User: How does a binder cover a surface where greasy side chains lie among charged groups and exposed backbone? That is the problem at this site on a Streptomyces NUDIX hydrolase, and the binder is a nanobody.

Target: MSDVVRRSARAILLDGEELVLIKRTKPGREPYWVTVGGGVEADDDTIEAALHREVFEELGGTVDRAELVYLITDQLNGGIGVQYIFAPRLVAMDLTARTGTEFSKPERGAPTRSSGSRSLAMPSVN

Starting nanobody: DVQLQESGGGLVQAGGSLRLSCAASGSTSNFLVWGWWRQAPGKEREFVARILFEEHQKLADSVKGRFTISIDSAENTLALQMNRLKPEDTAVYYCFALPIELYWGQGTQVTVSS

The predicted pose of the binder on its target:
Amino acid sequence: MSDVVRRSARAILLDGEELVLIKRTKPGREPYWVTVGGGVEADDDTIEAALHREVFEELGGTVDRAELVYLITDQLNGGIGVQYIFAPRLVAMDLTARTGTEFSKPERGAPTRSSGSRSLAMPSVN
Amino acid sequence: DVQLQESGGGLVQAGGSLRLSCAASGSTSNFLVWGWWRQAPGKEREFVARILFEEHQKLADSVKGRFTISIDSAENTLALQMNRLKPEDTAVYYCFALPIELYWGQGTQVTVSS
């Protein structure tokens, strides 16, 4: 029997023609980019509420027209994860209001190697 | 994991055409965005074209009317038809795909001589 053990809300966000993604810089891995979003929490009233919370946390952002456009299911330990994919309109963004970590930073446009070089984040010494 | 392999690049004279292809392998999942970037020497990587949810297309203004993007779902390939090429189209062209995490390939060189 496969139970849903995680639900996540994800936004395909465009700022003009540019994708808005979150760059992750984890030790022992090259930087990678993911959609804005994350797990639905117990105090989120709805999946859409989780989407709004994640956009605010990660971008200091506000969206409207949060239309569910796609679902992705993943196999996880202990069950199934469901990713709820939205394509909302980005209304505003205030990066000073974000609460994301130093390891999760928003970027606009096509990911670029900084100033002509590939992923230069120095790995942590462990 | 997803692997993307570009092909179809080469040397062509201005006014000519090329067709790029991008084969996807590995996880055959749900590409929310599938598209092309390019990077000319000394410049930042720039957007060329993408398809959202296998339907909704967007092309950069600099290539509208000259380039066409399409997906062959049966072959799991993305194509970029490039017509009326100009020297300023010279770049390495990268296929990119976004399930939840972004992937891109090694790139294919396109050189347009005047």

Advisor: It has to bury nonpolar surface while compensating any polar groups it strips of water. All structures and outcomes here are model predictions, plausible but untested by experiment. Numbering runs sequentially along each chain, not by an antibody scheme.

User: In the binder's CDR3, Leu98 rests on target Leu21 and Thr35. Ile100 contacts target Arg10, Ile72 and Gln83, and forms a backbone hydrogen bond with Thr35. What does L98D+I100Q do?

Advisor: Predicted affinity decreases sharply, and the model finds no reliable binding arrangement. Burying polar groups in place of hydrocarbon is probably costly, though either mutation could be responsible. The starting design stays.

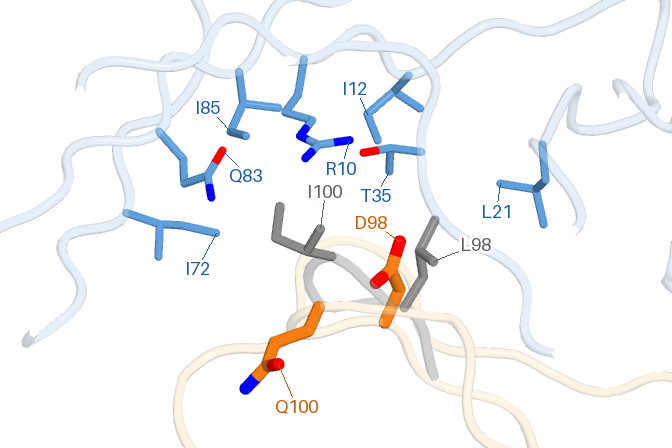
L98D+I100Q laid onto the earlier pose near target Leu21, Thr35 and Ile72, with old side chains gray, new ones orange and target residues blue. Throughout, dashed lines are the polar contacts of just the one model drawn; the text follows the consensus of the predictions, so the two can differ.

User: Binder Asn30, in CDR1, hydrogen-bonds to target Tyr70 and lies against it and Ile72. What about N30M+L98N, which also replaces the leucine on target Leu21?

Advisor: Predicted binding is reduced, so neither is kept. Met30 touches Tyr70 without the hydrogen bond, and Asn98 only grazes target Leu19, Leu21 and Thr35. Both losses may contribute.

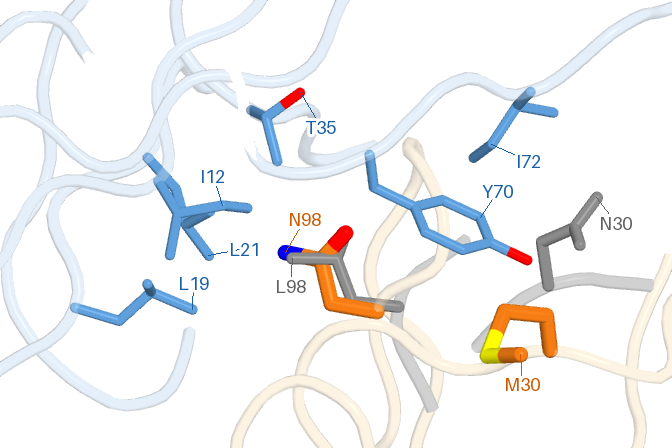
N30M+L98N near target Leu21, Thr35, Tyr70 and Ile72.

User: Binder Leu52, in CDR2, brushes target Ile12. Glu101, in CDR3, forms a salt bridge with target Arg29 and lies against Tyr32 and Val34. How does L52F+E101I fare?

Advisor: Predicted binding is essentially unchanged, and the pair is not adopted. Phe52 reaches target Leu14, while Ile101 meets Val34, Met122 and Val125. New nonpolar contacts may offset the lost salt bridge.

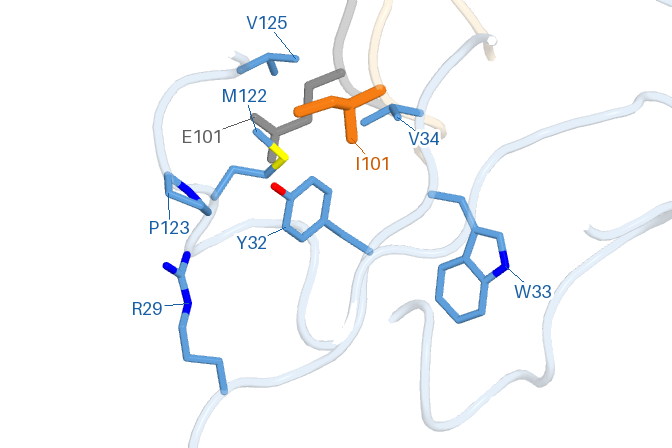
E101I near target Arg29, Val34, Met122 and Val125.

User: And E101D alone, shortening the side chain that reaches target Arg29?

Advisor: Predicted affinity decreases, so Glu101 stays. Asp101 loses the salt bridge and only skims target Trp33 and Val34. Charge alone seems insufficient without the reach.

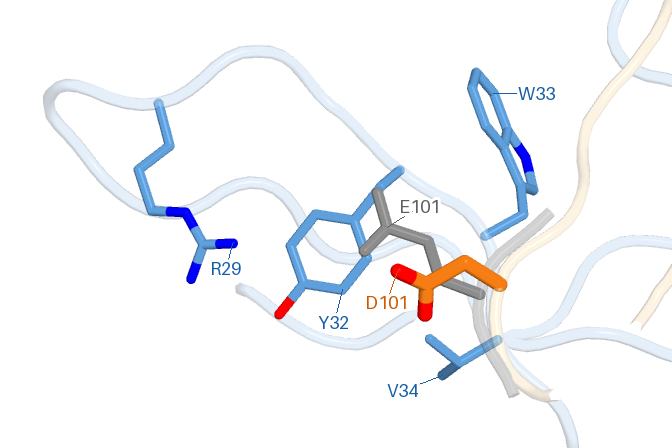
E101D near target Arg29, Tyr32, Trp33 and Val34.

User: Binder Leu102, in CDR3, sits against target Leu21, Trp33 and Pro111, with a backbone hydrogen bond to Trp33. What happens with L102M?

Advisor: Predicted binding is reduced, and leucine is retained. Met102 keeps the hydrogen bond and the Leu21 contact but no longer nestles against Trp33 or Pro111. A slender, unbranched chain probably fills this space less well.

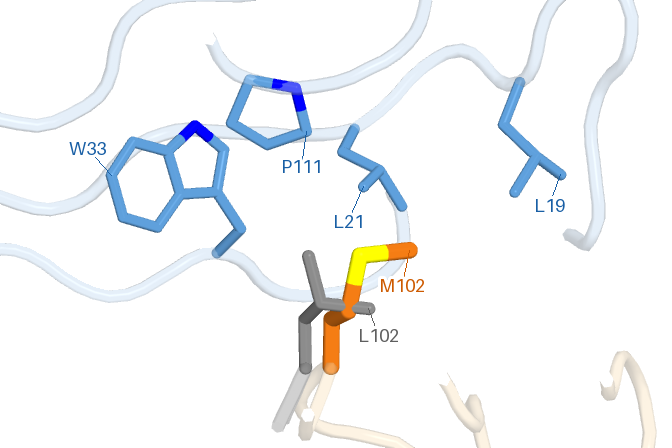
L102M near target Leu21, Trp33 and Pro111.

User: Binder Ser29, in CDR1, has no persistent target contact. What does S29D do?

Advisor: Predicted affinity increases, making this the best design so far. The backbone of Asp29 hydrogen-bonds to target Tyr70, although binder Asn30 loses its close fit against that residue. Since the new bond uses backbone, aspartate may act by adjusting the loop's shape.

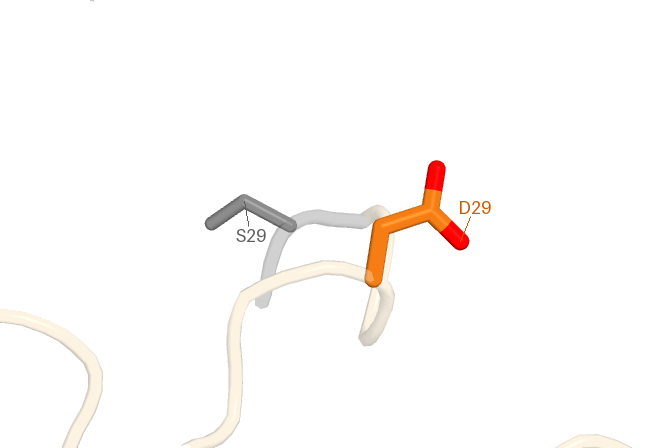
S29D, with the old binder laid onto the new pose and no target residue close enough to draw.

User: Binder Leu32, in CDR1, contacts target Ile12, Tyr70, Ile72 and Ile85, while Phe96, in CDR3, grazes target Leu19. What about L32W+F96Y?

Advisor: Predicted binding is reduced, so both are dropped. The new side chains meet the same partners, but binder Asp29 loses its hydrogen bond to Tyr70. Tryptophan's bulk may nudge CDR1, though the added hydroxyl at 96 could also matter.

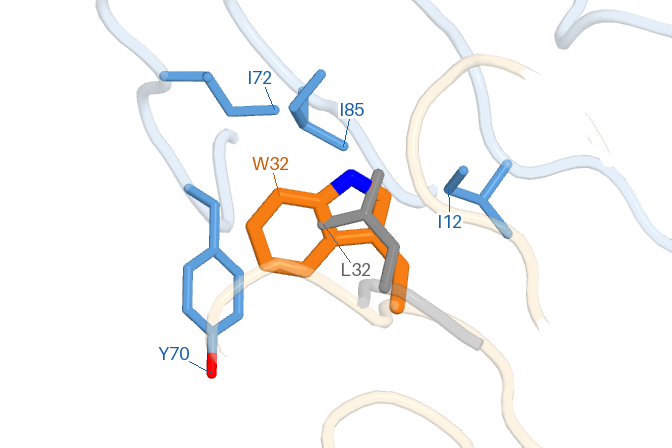
L32W near target Ile12, Tyr70, Ile72 and Ile85.

User: Binder Leu98 now touches target Leu19, Leu21 and Thr35, and Ile100 still meets Arg10, Ile72 and Gln83. How does L98S+I100V fare?

Advisor: Predicted affinity decreases steeply, with no dependable pose, and the pair is discarded. Shrinking both side chains probably leaves this patch underfilled.

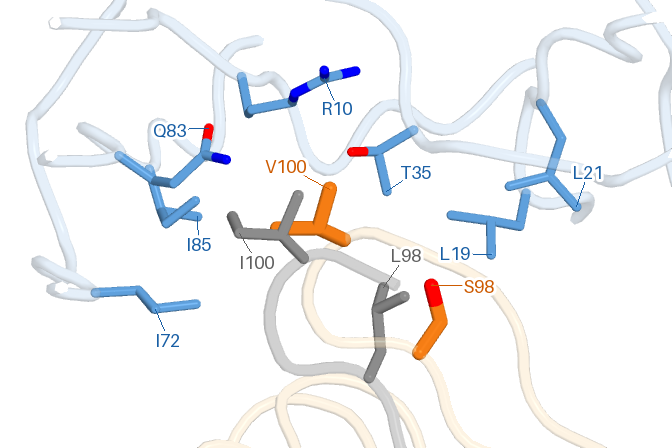
L98S+I100V near target Arg10, Leu21, Thr35 and Ile72.

User: What about I100L+L102F, changing that same isoleucine and the leucine against target Leu21 and Trp33?

Advisor: Predicted binding is greatly reduced, so neither carries forward. Leu100 keeps its partners, Phe102 contacts target Leu21 and Leu120, and both backbone hydrogen bonds survive. Yet the nanobody shifts, and its framework Phe47 leaves target Glu17. The altered shapes may disturb how the whole binder sits.

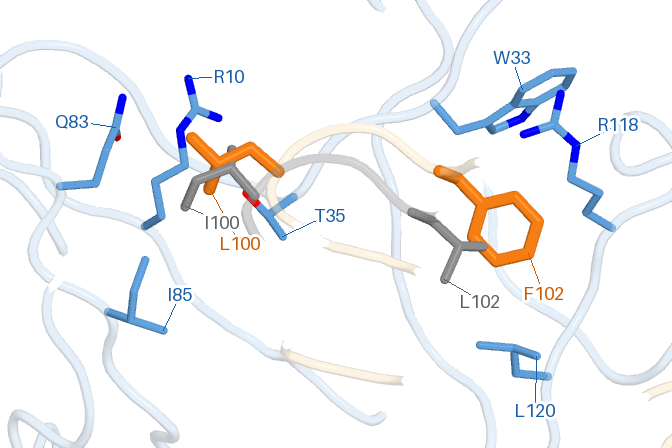
I100L+L102F near target Arg10, Trp33, Thr35 and Leu120.

User: Binder Phe53, in CDR2, lies on target Val69, Tyr70 and Ala87. Glu101 now contacts just target Tyr32 and Val34. What does F53Y+E101S do?

Advisor: There is a large decrease in predicted affinity and no trustworthy pose, so both are set aside. The hydroxyl at 53 may be awkward to bury, or serine too short to cover Val34.

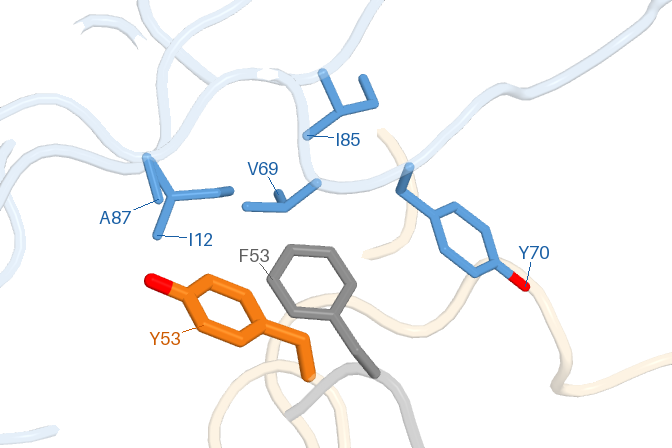
F53Y near target Val69, Tyr70, Ile85 and Ala87.

User: And F53S+E101G, at those same contacts?

Advisor: Again predicted binding is greatly reduced, the model settles on no convincing arrangement, and nothing is kept. Both mutations remove side-chain surface, and glycine may also loosen CDR3.

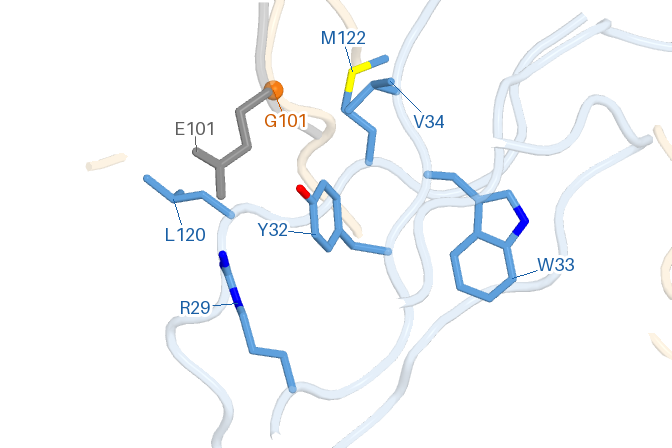
E101G near target Arg29, Tyr32 and Val34.

User: The backbone of binder Asp29 bonds to target Tyr70, and Leu59, in CDR2, skims target Glu17. What about D29G+L59M?

Advisor: Predicted affinity decreases, so the best design so far stands. Neither new residue holds a target contact, the pose shifts, and binder Asn30 and Leu32 lose target Ile72. That fits a role for position 29 in shaping CDR1, although Met59 may share the blame.

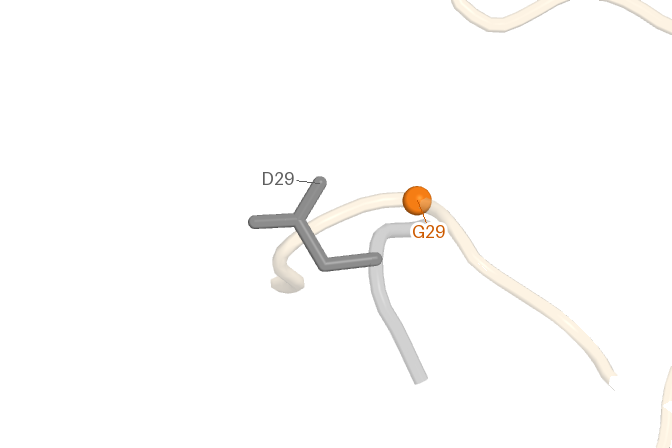
D29G, with no target residue close enough to draw.

User: Binder Pro99, in CDR3, lightly touches target Thr35, as Leu59 does Glu17. How does L59V+P99E fare?

Advisor: Predicted binding is improved, and both mutations join the best design so far. Val59 and Glu99 remain just as peripheral, while binder Phe53 gains contact with target Ile85. The contacts do not clearly explain the gain or say which mutation brings it.

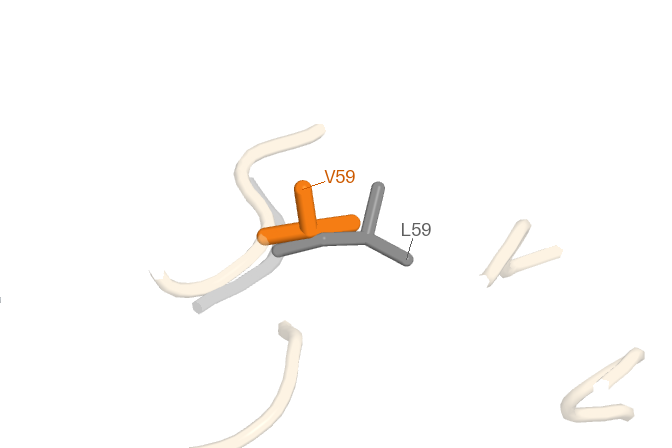
L59V, with no target residue close enough to draw.

User: Binder Phe53 now meets target Val69, Ile85 and Ala87, and Leu102 meets Leu21, Trp33 and Pro111. What does F53L+L102F do?

Advisor: Predicted affinity stays about level, and the pair is not taken up. Leu53 lies on target Val69 and Tyr70, and Phe102 adds Leu19, but binder Leu32 loses target Ile72. Gains and losses may cancel. Phenylalanine can evidently fit at 102, which casts some suspicion on I100L in the earlier pairing.

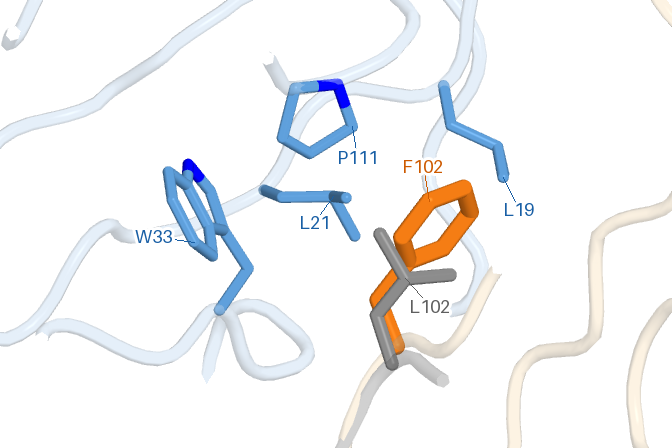
L102F near target Leu19, Leu21, Trp33 and Pro111.

User: What about L98M+I100R? Binder Leu98 rests on target Leu21 and Thr35, and Ile100 on Arg10 and Gln83.

Advisor: Predicted affinity decreases drastically and no credible pose emerges, so the originals stay. Arginine at 100 would put positive charge beside target Arg10, a plausible cause, though methionine's effect cannot be separated.

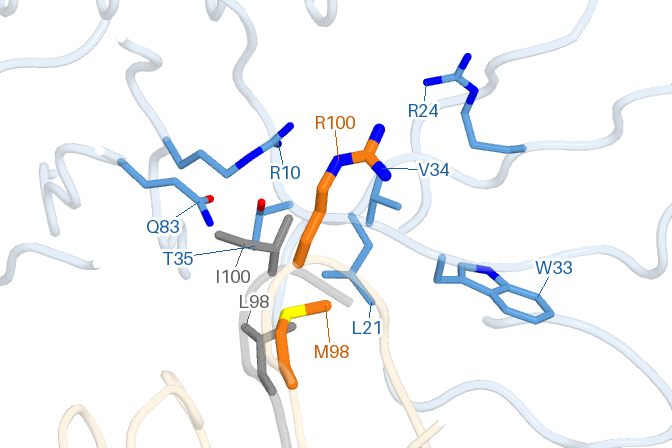
L98M+I100R near target Arg10, Leu21, Thr35 and Gln83.

User: Binder Lys58, in CDR2, lies against target Glu17, and Phe53 still covers Val69, Ile85 and Ala87. What happens with F53L+K58T?

Advisor: Predicted binding is improved, giving a new best design so far. Leu53 contacts target Ile12, Val69 and Tyr70, while Thr58 has no lasting partner. Binder Leu52 also settles against Ile12, and Phe96 against target Leu19. The nonpolar surfaces may fit more closely, but neither mutation can take the credit alone.

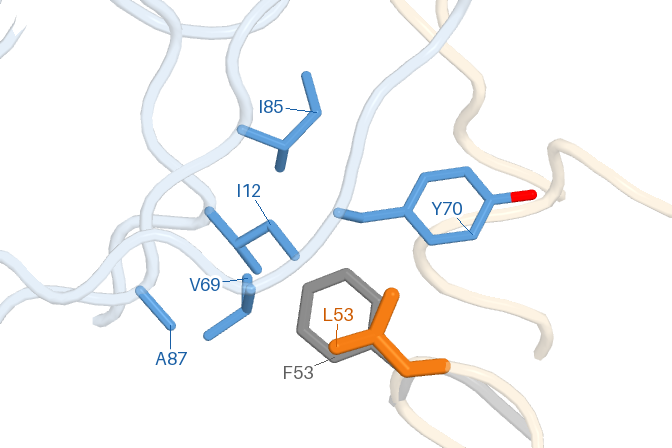
F53L near target Ile12, Val69 and Tyr70.

User: Binder Arg50, in CDR2, touches target Leu14 and hydrogen-bonds to the backbone of Glu17. Leu102 keeps its place by target Trp33. How does R50P+L102F fare?

Advisor: Predicted binding is severely reduced, and both are rejected. Pro50 loses arginine's contacts, the pose shifts, and binder Val33, Trp37 and Leu52 part from target Leu19, Pro111 and Ile12, respectively. Phe102 makes the same contacts as when it was tolerated, so proline is the likelier cause, perhaps by also distorting its strand.

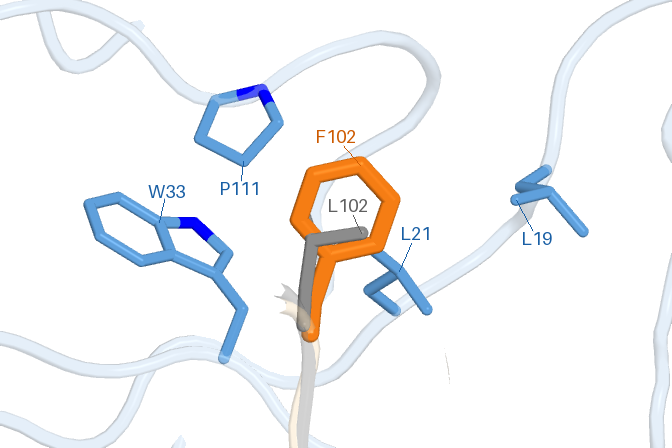
L102F near target Leu19, Leu21, Trp33 and Pro111.

User: Binder Leu53 spans target Ile12, Val69 and Tyr70. What does L53V do?

Advisor: Predicted binding is about unchanged, and leucine stays. Val53 retains only Tyr70, and a few contacts elsewhere lapse. The position seems to tolerate a smaller nonpolar side chain, though the contacts do not explain why those losses cost so little.

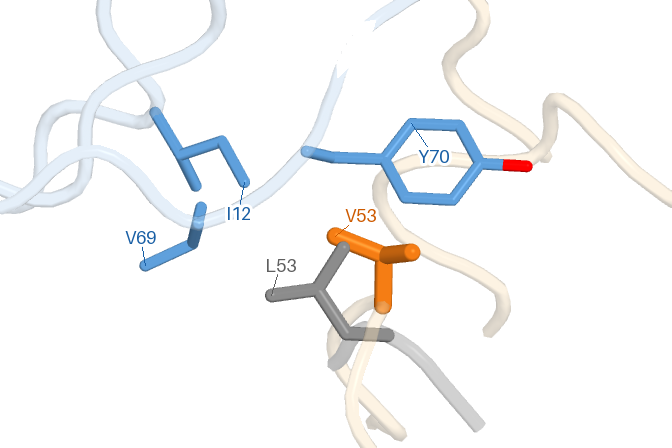
L53V near target Ile12, Val69 and Tyr70.

User: Which design is best overall, and what does this target want from a binder?

Advisor: The best carries S29D+F53L+K58T+L59V+P99E. Its predicted affinity is far higher than the starting design's, and its interface is modelled with confidence.

Final nanobody: DVQLQESGGGLVQAGGSLRLSCAASGSTDNFLVWGWWRQAPGKEREFVARILLEEHQTVADSVKGRFTISIDSAENTLALQMNRLKPEDTAVYYCFALEIELYWGQGTQVTVSS

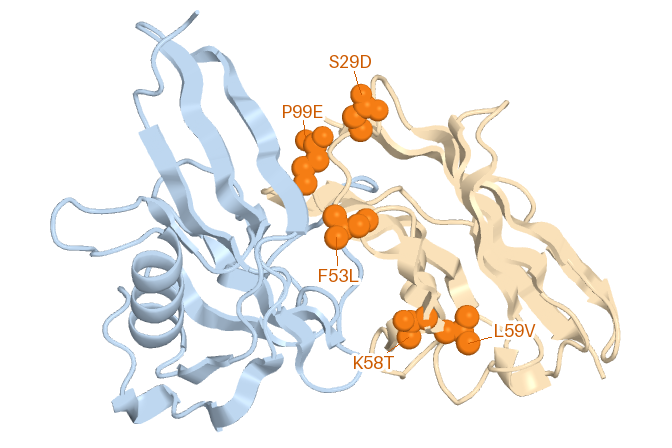
The whole final complex, with the target pale blue, the binder pale orange and side chains that differ from the start as orange spheres.

The predictions favor a well-fitted nonpolar CDR3: Leu98 on target Leu21 and Thr35, Ile100 by Arg10, Ile72 and Gln83, and Leu102 against Leu21, Trp33 and Pro111. Backbone hydrogen bonds from 100 and 102 fasten this loop to target Thr35 and Trp33. Binder position 101 seems to need enough side chain to cover target Val34, with charge optional.

Around target Ile12 and Tyr70, they favor moderate nonpolar side chains at binder positions 32 and 53, with Asp29 and Asn30 supplying hydrogen bonds to Tyr70. Binder Arg50 holds the backbone of target Glu17. Framework Trp37 and Trp104, never varied, cover the target's loops around Pro111 and Met122.

The predictions disfavor polar or undersized replacements at binder positions 98 and 100, positive charge near target Arg10, short side chains at 101, methionine at 102 and proline at 50. Most of those warnings come from paired mutations, so they are firmer for the combinations than for any one residue.